Interviewer: The starting design is an antibody Fv against a MerR family transcriptional regulator from Actinomycetes.

The target, possibly a single domain, is: MPYMAGPDGAWESDDDAPLYVISVAAELTGLHAQTLRQYDRLGLVSPGRSPGGGRRYSRSDIGMLREVVRLSSFGLGLEGIRAVLELENRITTLQRHNRELQAEIEALRAERDERSRTALVVWRPERRPQRPRRPHSPRTID

The starting heavy and light chains are: VH: EVQLQQSGPELVQPGASVKISCKTSGYTFTEHLMHWVKQSHGKSLEWIGGIVAENDETSYKQSFKDKATLTVDKSSSTAYMELNSLTSEDSAVYYCATMQLRYWGQGTLVTVSA VL: DILLTQSPAILSVSPGERVSFSCRASQSVVDFLHWFQQRINGSPRLLIEYATSLASGIPSRFSGSGSGTDFTLTINSVESEDIADYYCQQQFDLPFTFGSGTKLEIK

Computed backbone of the complex, before any changes:
Amino acid sequence: MPYMAGPDGAWESDDDAPLYVISVAAELTGLHAQTLRQYDRLGLVSPGRSPGGGRRYSRSDIGMLREVVRLSSFGLGLEGIRAVLELENRITTLQRHNRELQAEIEALRAERDERSRTALVVWRPERRPQRPRRPHSPRTID
Amino acid sequence: EVQLQQSGPELVQPGASVKISCKTSGYTFTEHLMHWVKQSHGKSLEWIGGIVAENDETSYKQSFKDKATLTVDKSSSTAYMELNSLTSEDSAVYYCATMQLRYWGQGTLVTVSA
Amino acid sequence: DILLTQSPAILSVSPGERVSFSCRASQSVVDFLHWFQQRINGSPRLLIEYATSLASGIPSRFSGSGSGTDFTLTINSVESEDIADYYCQQQFDLPFTFGSGTKLEIK
Repeated sequence: MPYMAGPDGAWESDDDAPLYVISVAAELTGLHAQTLRQYDRLGLVSPGRSPGGGRRYSRSDIGMLREVVRLSSFGLGLEGIRAVLELENRITTLQRHNRELQAEIEALRAERDERSRTALVVWRPERRPQRPRRPHSPRTID
Repeated sequence: EVQLQQSGPELVQPGASVKISCKTSGYTFTEHLMHWVKQSHGKSLEWIGGIVAENDETSYKQSFKDKATLTVDKSSSTAYMELNSLTSEDSAVYYCATMQLRYWGQGTLVTVSA
Repeated sequence: DILLTQSPAILSVSPGERVSFSCRASQSVVDFLHWFQQRINGSPRLLIEYATSLASGIPSRFSGSGSGTDFTLTINSVESEDIADYYCQQQFDLPFTFGSGTKLEIK
């Protein structure tokens, strides 16, 4: 499986790197290798592949497999587990998008504040020397 | 019955190499990770690494990456660990183990003497 | 690397007493924590897998408890054949790691 790389490689998580052959993944999850193959065939958890065609599981895949084991212990069938995993993925995507939007809002606010600060510098605001403009009368200002 | 039979004790000089064997029977050798574990005098157990017999892929603990080399011979269902550039700190009992550490060999004592 | 801290280093008890072994992990290993027995001159022997499950062929006087970071192995009534070193081992992340062990002695 190709890994995702950001502009500086820092966006690619070690958690998505294909690290573990199926027998190591089986040991890290407590599942049998045949169960891991079945989950791949069913599209429940699908690892990457090596150039030789062998399955390679990432840390993220191990985490997902552990979640499958946990949900199965609650008595969910495979389709129930699939539905929960899809909803969890959807939540993660929405949370990432929310953070991106919040960062964009903060950037726009900072840009607005810089324009206001720049205008005040050019104009040279009276506030610095003028605490005493007989303060009783600032007409409500924004 | 799952059995892992290791090669006998080794007494070696510093700087030499040693190759320990682990002959297996009673299970499908290619389906399971073979682990190697070091036990120093003074009793710590330390995971060295593992090898997947199916495709010869290895995982090593970082501290053993330049010390140990894991190989297998599928035709004889035998795993091997070679230790190089031996020092007194390599004196230990070495175990092979498989099936998620459920089955262990009897251990191989390696003694590095000046 | 996940550090497993076992305490105490040595337990001395009389036959028939209940004894407990402690293992603490430096981060959560959920229930991927196993217990091994090693008698003098012997290989490690799996006792408890996944924190609480008794391995095949192990007497019922052995039991395990805990999850996350704190784990306990218990022998309800110690027998002379239980003289051994006991190790916890985590299977949550590579490299797999073992605790330093607790030696059980019989008075």

How does it sit?

Designer: Mostly on helices, surrounding target Glu27 with heavy Leu33, His35 and Gln100 and light Gln91. Light Phe32 and Phe92 lie against target Arg66, and heavy Glu57 pairs with target Arg56. Numbering is sequential along each chain, and residues not marked heavy or light are the target's. All structures and outcomes here are computed predictions, untested by experiment.

Interviewer: Heavy Glu57 touches Val21 as well as Arg56. Would heavy p.Glu57Asp be expected to raise or lower binding?

Designer: Neither, most likely. The shorter acid keeps both the packing and the salt bridge, so either length seems to serve.

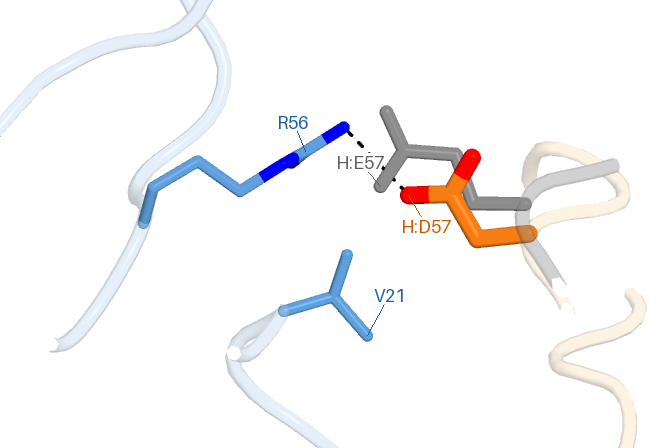
Heavy p.Glu57Asp beside Val21 and Arg56, with the old side chain gray, the new orange and target residues blue. Here and below, any dashes link polar atoms that lie close in one sampled model; a bond that most other predictions lack is treated as absent in the text.

Interviewer: Heavy Gln100 packs against Glu27 and bonds to it through its backbone; light Phe32 touches Leu28, Thr29 and Arg66. Is heavy p.Gln100Gly with light p.Phe32Tyr a predicted improvement?

Designer: Yes, and it becomes the running best. Glycine keeps the backbone bond, while tyrosine keeps the packing and adds a hydrogen bond to Thr29's backbone. Either swap could be responsible.

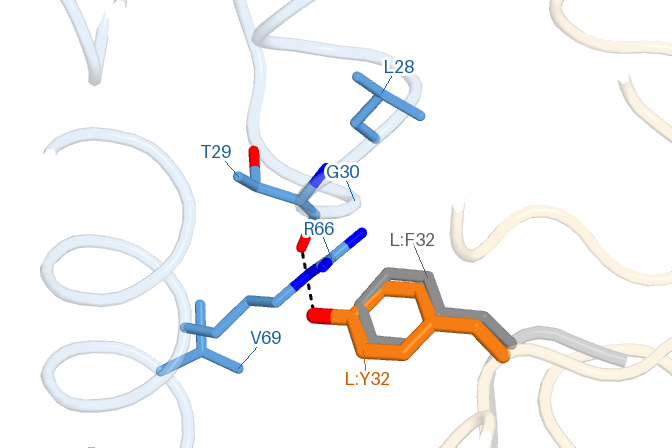
Light p.Phe32Tyr with Leu28, Thr29 and Arg66.

Interviewer: Heavy Gly100 bonds to Glu27, and light Gln91 to that residue's backbone. Do heavy p.Gly100Ser and light p.Gln91Pro make the modelled binder stickier?

Designer: No, about equally sticky, so neither is kept. Proline loses the hydrogen bond, while serine keeps its own and adds packing on Glu27, perhaps compensating.

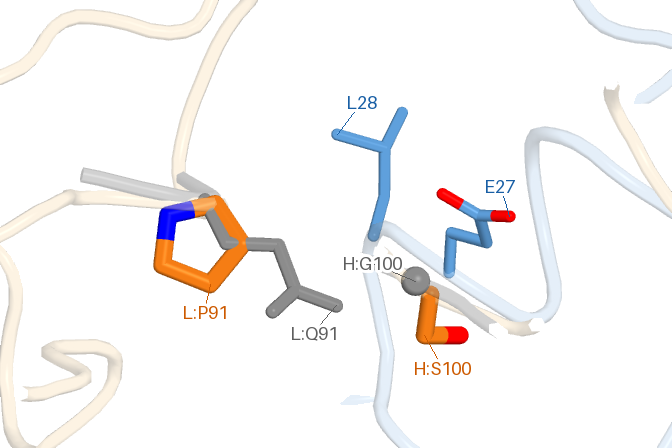
Light p.Gln91Pro and heavy p.Gly100Ser with Glu27 and Leu28.

Interviewer: Heavy Leu33 rests on Ser23, Val24 and Glu27. Heavy Val52 grazes Val21 and Ser23, and light Leu94 grazes Tyr20 and Val24. Should heavy p.Leu33Phe, heavy p.Val52Ile and light p.Leu94Gln raise or lower binding?

Designer: Lower it sharply, most likely. No reliable placement emerges. Extra bulk against the helix may be the trouble, but the three swaps can't be separated.

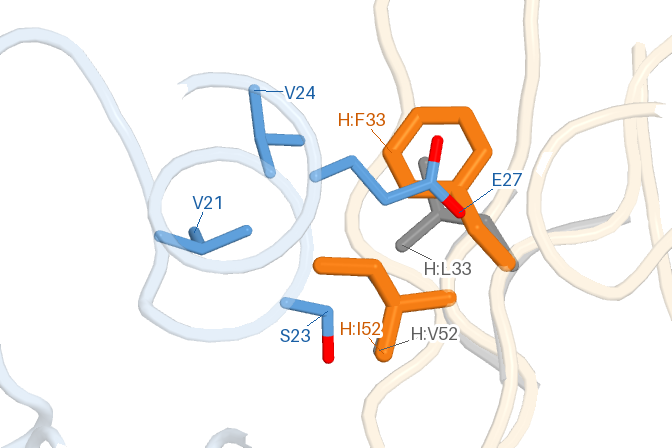
Heavy p.Leu33Phe and p.Val52Ile overlaid on the earlier pose, with Val21, Ser23, Val24 and Glu27.

Interviewer: Heavy Glu57 pairs with Arg56; light Phe92 packs on Arg66 and bonds to it through its backbone. Is heavy p.Glu57Leu with light p.Phe92Asp predicted to improve things?

Designer: No, it's a large step backward, with no trustworthy pose. Removing both a salt bridge and a ring that can lie along arginine plausibly weakens two anchors.

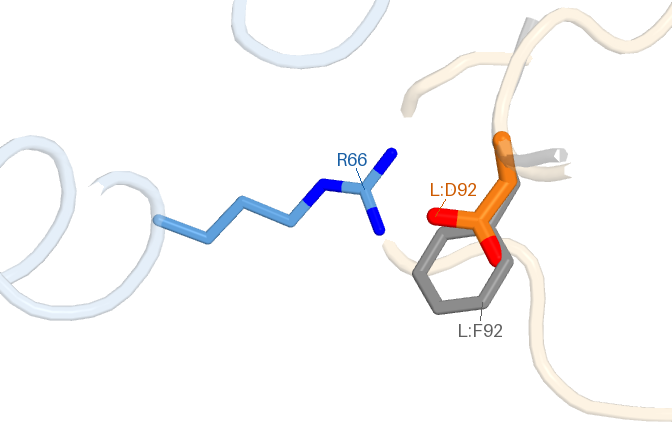
Light p.Phe92Asp overlaid on the earlier pose, with Arg66.

Interviewer: Heavy His35 hydrogen-bonds to Glu27, heavy Leu33 covers the helix, and light Leu94 makes only glancing contact. Are heavy p.Leu33Tyr, heavy p.His35Phe and light p.Leu94Gln expected to make it stickier?

Designer: No, far less sticky, and its position is uncertain. Phenylalanine can't replace histidine's hydrogen bond, and tyrosine may crowd the helix, though no swap is isolated.

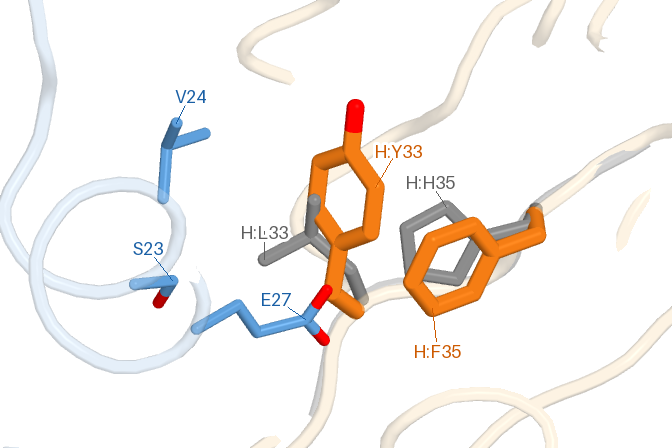
Heavy p.Leu33Tyr and p.His35Phe overlaid on the earlier pose, with Ser23, Val24 and Glu27.

Interviewer: Take heavy p.Glu57Leu alone, at the partner of Arg56. Would predicted binding rise or fall?

Designer: Fall. Leucine packs on Val21, but the salt bridge goes, as does light Gln91's bond to Glu27. Since aspartate is tolerated, the charge probably matters.

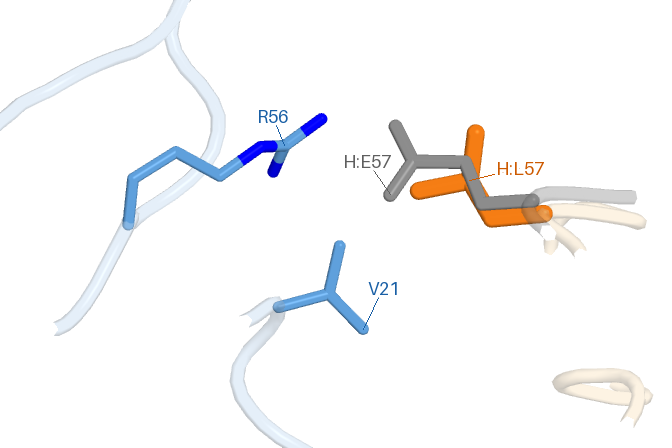
Heavy p.Glu57Leu with Val21 and Arg56.

Interviewer: Light Phe92 holds Arg66, while light Asp93 bonds to Tyr20 and pairs with Arg59. Are light p.Phe92Ile and p.Asp93Asn a predicted improvement?

Designer: No, a major setback. The binder sits differently, with isoleucine on Val69 and asparagine lacking a steady partner. Losing both arginine contacts may unseat the loop.

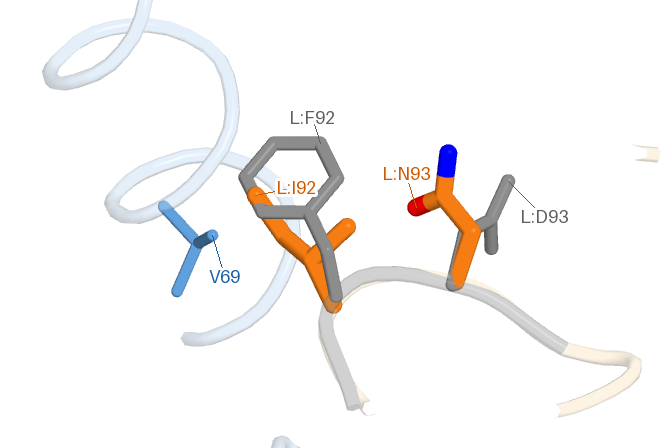
Light p.Phe92Ile and p.Asp93Asn, with the binders superimposed beside Val69.

Interviewer: Heavy His35 bonds to Glu27. Does heavy p.His35Arg make the binder stickier in the model?

Designer: No, much less sticky, with no dependable pose. Although arginine complements glutamate's charge, it is probably too long for this enclosed spot.

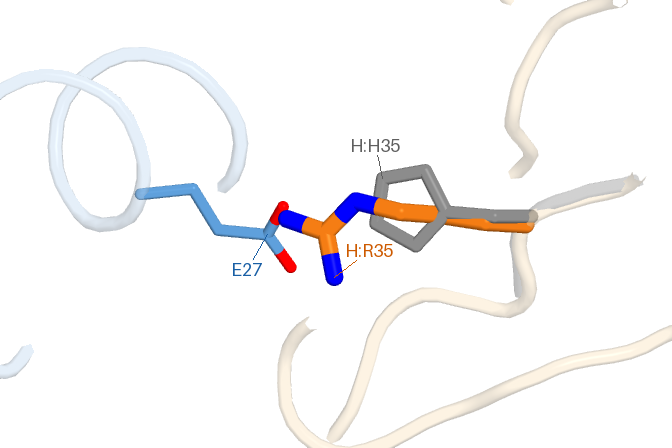
Heavy p.His35Arg overlaid on the earlier pose, with Glu27.

Interviewer: Light Phe96 packs on Leu28. Would light p.Phe96Tyr be expected to raise or lower binding?

Designer: Raise it, and this is the new running best. The ring stays on Leu28 while gaining packing and a hydrogen bond with Glu27. The added hydroxyl likely helps satisfy that enclosed acid.

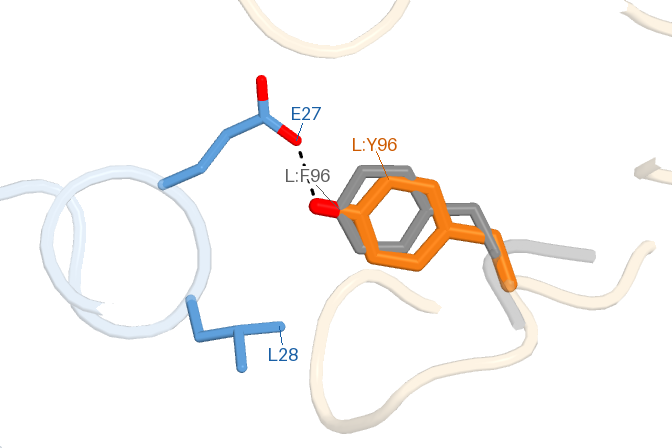
Light p.Phe96Tyr with Glu27 and Leu28.

Interviewer: Light Val30 has no steady contact, light Phe92 holds Arg66, and light Tyr96 engages Glu27 and Leu28. Are light p.Val30Tyr, p.Phe92Asp and p.Tyr96Lys predicted to be an improvement?

Designer: No, a long step backward, without a convincing placement. Complementary charges may be poor substitutes for two fitted rings, though the blame can't be divided.

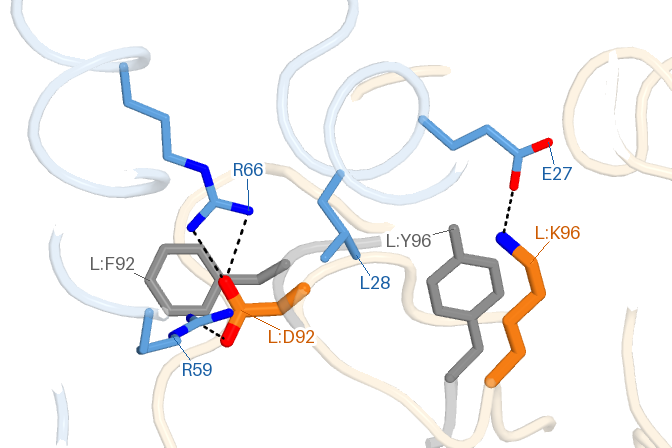
Light p.Phe92Asp and p.Tyr96Lys with Glu27, Leu28, Arg59 and Arg66.

Interviewer: Heavy Val52 brushes Val21, Ser23 and Val24, and light Tyr50 brushes Gly30. Light Tyr32 touches Leu28 and Arg66 and bonds to Thr29. Should heavy p.Val52Ala with light p.Tyr32Phe and p.Tyr50Arg be stickier?

Designer: No, about equally sticky by prediction, so the running best stands. Phenylalanine keeps Arg66, alanine skims Ser23, and arginine finds no stable partner. Packing gained elsewhere may offset the losses; light Tyr32's hydroxyl seems dispensable here.

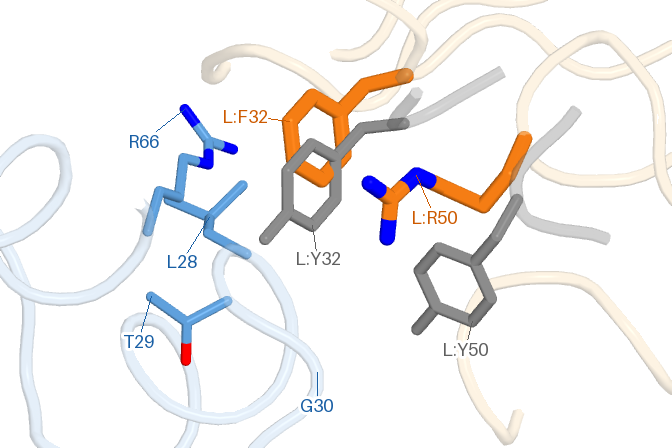
Light p.Tyr32Phe and p.Tyr50Arg with Leu28, Thr29, Gly30 and Arg66.

Interviewer: Heavy Asp56 has no steady contact, heavy Gly100 bonds to Glu27, and light Tyr32 spans Leu28, Thr29 and Arg66. Would heavy p.Asp56Gly, heavy p.Gly100Gln and light p.Tyr32Phe raise or lower predicted binding?

Designer: Lower it greatly. In a different pose, glutamine bonds to Ala26's backbone and phenylalanine meets Leu31 and Val69. Both residues fit the starting design, so the cause is unclear; the new glycine, still without contacts, might loosen its loop.

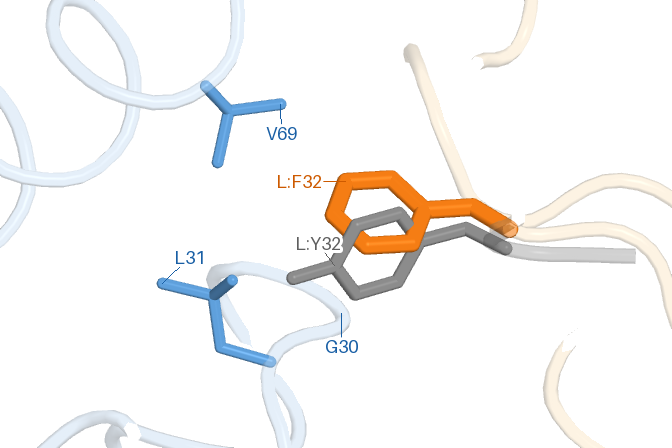
Light p.Tyr32Phe, with the binders superimposed beside Gly30, Leu31 and Val69.

Interviewer: Light Val30, Asp31 and Pro95 all lack steady target contacts. Are light p.Val30Glu, p.Asp31Ile and p.Pro95Ile a predicted improvement?

Designer: Yes, and all three enter the running best. Glutamate just grazes Arg66, and neither isoleucine makes steady contact. Heavy Val52 gains packing on Val21, and light Tyr50 on Gly30. Charge attraction or altered loop shape may help, but the contacts don't settle it.

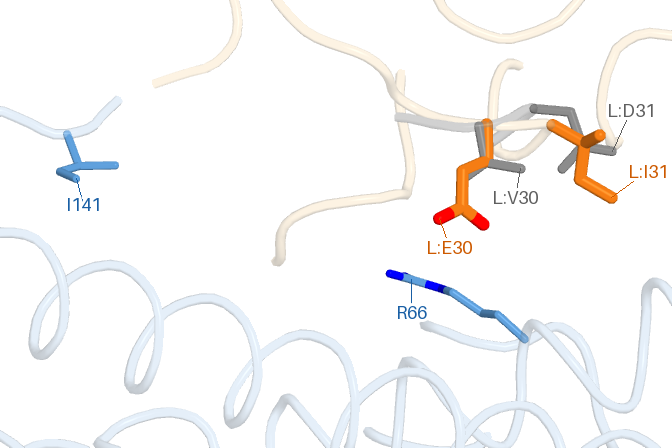
Light p.Val30Glu and p.Asp31Ile with Arg66 and Ile141.

Interviewer: With light Glu30 just reaching Arg66, is light p.Glu30Leu expected to be stickier?

Designer: No, far less sticky. Leucine packs on Arg70, the binder shifts, and heavy Glu57 loses Arg56. An acid may help keep it aligned beside these arginines, although valine allowed the original pose.

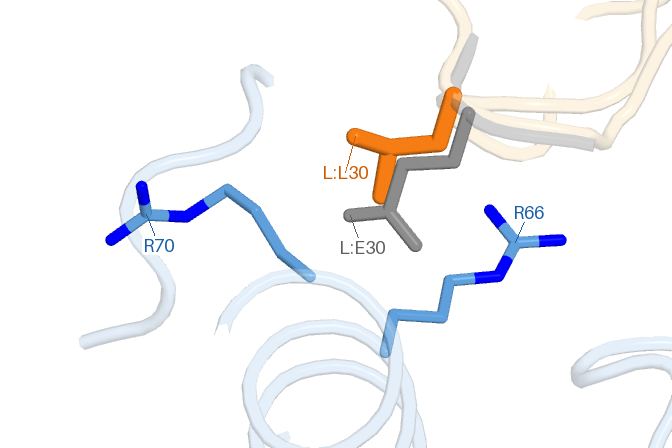
Light p.Glu30Leu, with the binders superimposed beside Arg66 and Arg70.

Interviewer: Light Tyr32 now packs on Thr29 and Arg66. Would light p.Tyr32Trp raise or lower modelled binding?

Designer: Lower it substantially. Tryptophan keeps both and adds Leu28, while light Tyr50 loses Gly30. The larger ring may crowd the site, but the contacts hardly explain so large a drop.

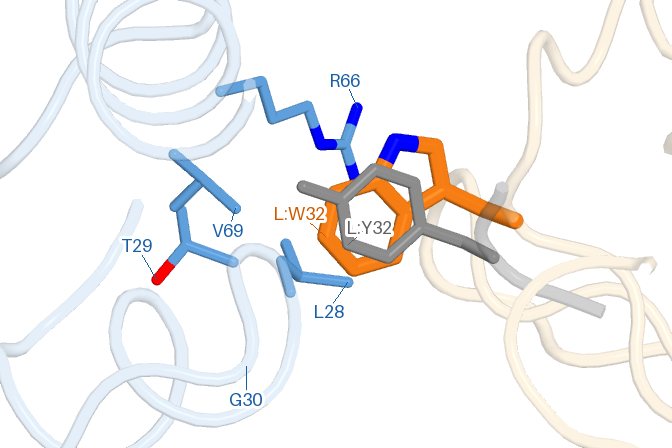
Light p.Tyr32Trp with Leu28, Thr29, Gly30 and Arg66.

Interviewer: Heavy Leu33 covers Ser23 and Val24, heavy Glu57 pairs with Arg56, and light Tyr32 rests on Thr29 and Arg66. Are heavy p.Leu33Phe, heavy p.Glu57Gly and light p.Tyr32His a predicted improvement?

Designer: No, a big step backward. The pose shifts: phenylalanine keeps only Val24, glycine has no steady contact, and histidine bonds to Arg66. New hydrogen bonds apparently can't repay the lost salt bridge and packing.

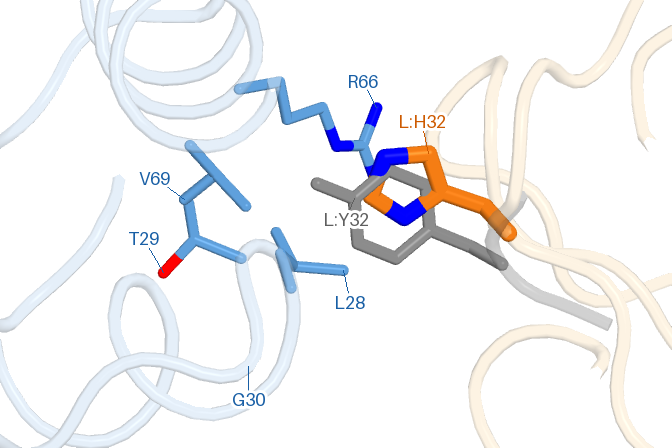
Light p.Tyr32His with Leu28, Thr29 and Arg66.

Interviewer: Which design is best overall?

Designer: The one carrying heavy p.Gln100Gly and light p.Val30Glu, p.Asp31Ile, p.Phe32Tyr, p.Pro95Ile and p.Phe96Tyr. It is predicted to bind far better than the start, with a confidently modelled interface.

Its sequences are: VH: EVQLQQSGPELVQPGASVKISCKTSGYTFTEHLMHWVKQSHGKSLEWIGGIVAENDETSYKQSFKDKATLTVDKSSSTAYMELNSLTSEDSAVYYCATMGLRYWGQGTLVTVSA VL: DILLTQSPAILSVSPGERVSFSCRASQSVEIYLHWFQQRINGSPRLLIEYATSLASGIPSRFSGSGSGTDFTLTINSVESEDIADYYCQQQFDLIYTFGSGTKLEIK

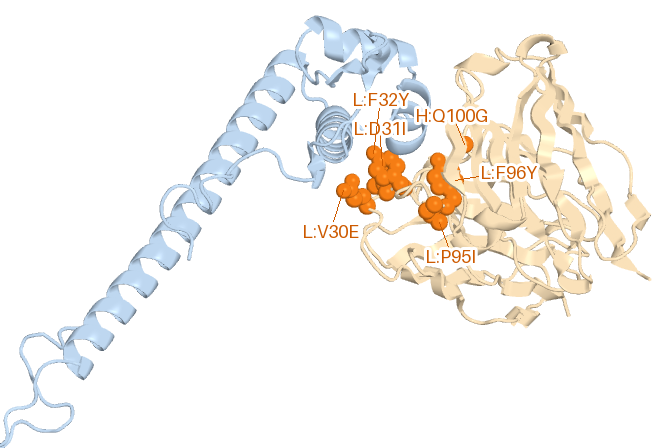
The final complex, target pale blue and binder pale orange, with side chains that differ from the start as orange spheres.

Interviewer: What does this target want from a binder?

Designer: The predictions favor surrounding Glu27 with well-fitted hydrogen-bond partners: heavy His35, light Tyr96 and the backbone of heavy Gly100, with light Gln91 a more expendable bond to its backbone. Around Arg66 they favor the rings of light Tyr32 and Phe92, with light Glu30 nearby. Arg56 suits an acid at heavy 57, and Ser23 and Val24 suit leucine at heavy 33.

They disfavor arginine at heavy 35, tryptophan at light 32, and leucine at light 30 or heavy 57. Rings at heavy 33 and replacements for light Phe92 also fare badly, though only ever alongside other swaps. Opposite charge or extra contact alone is not enough; the side chain also has to fit.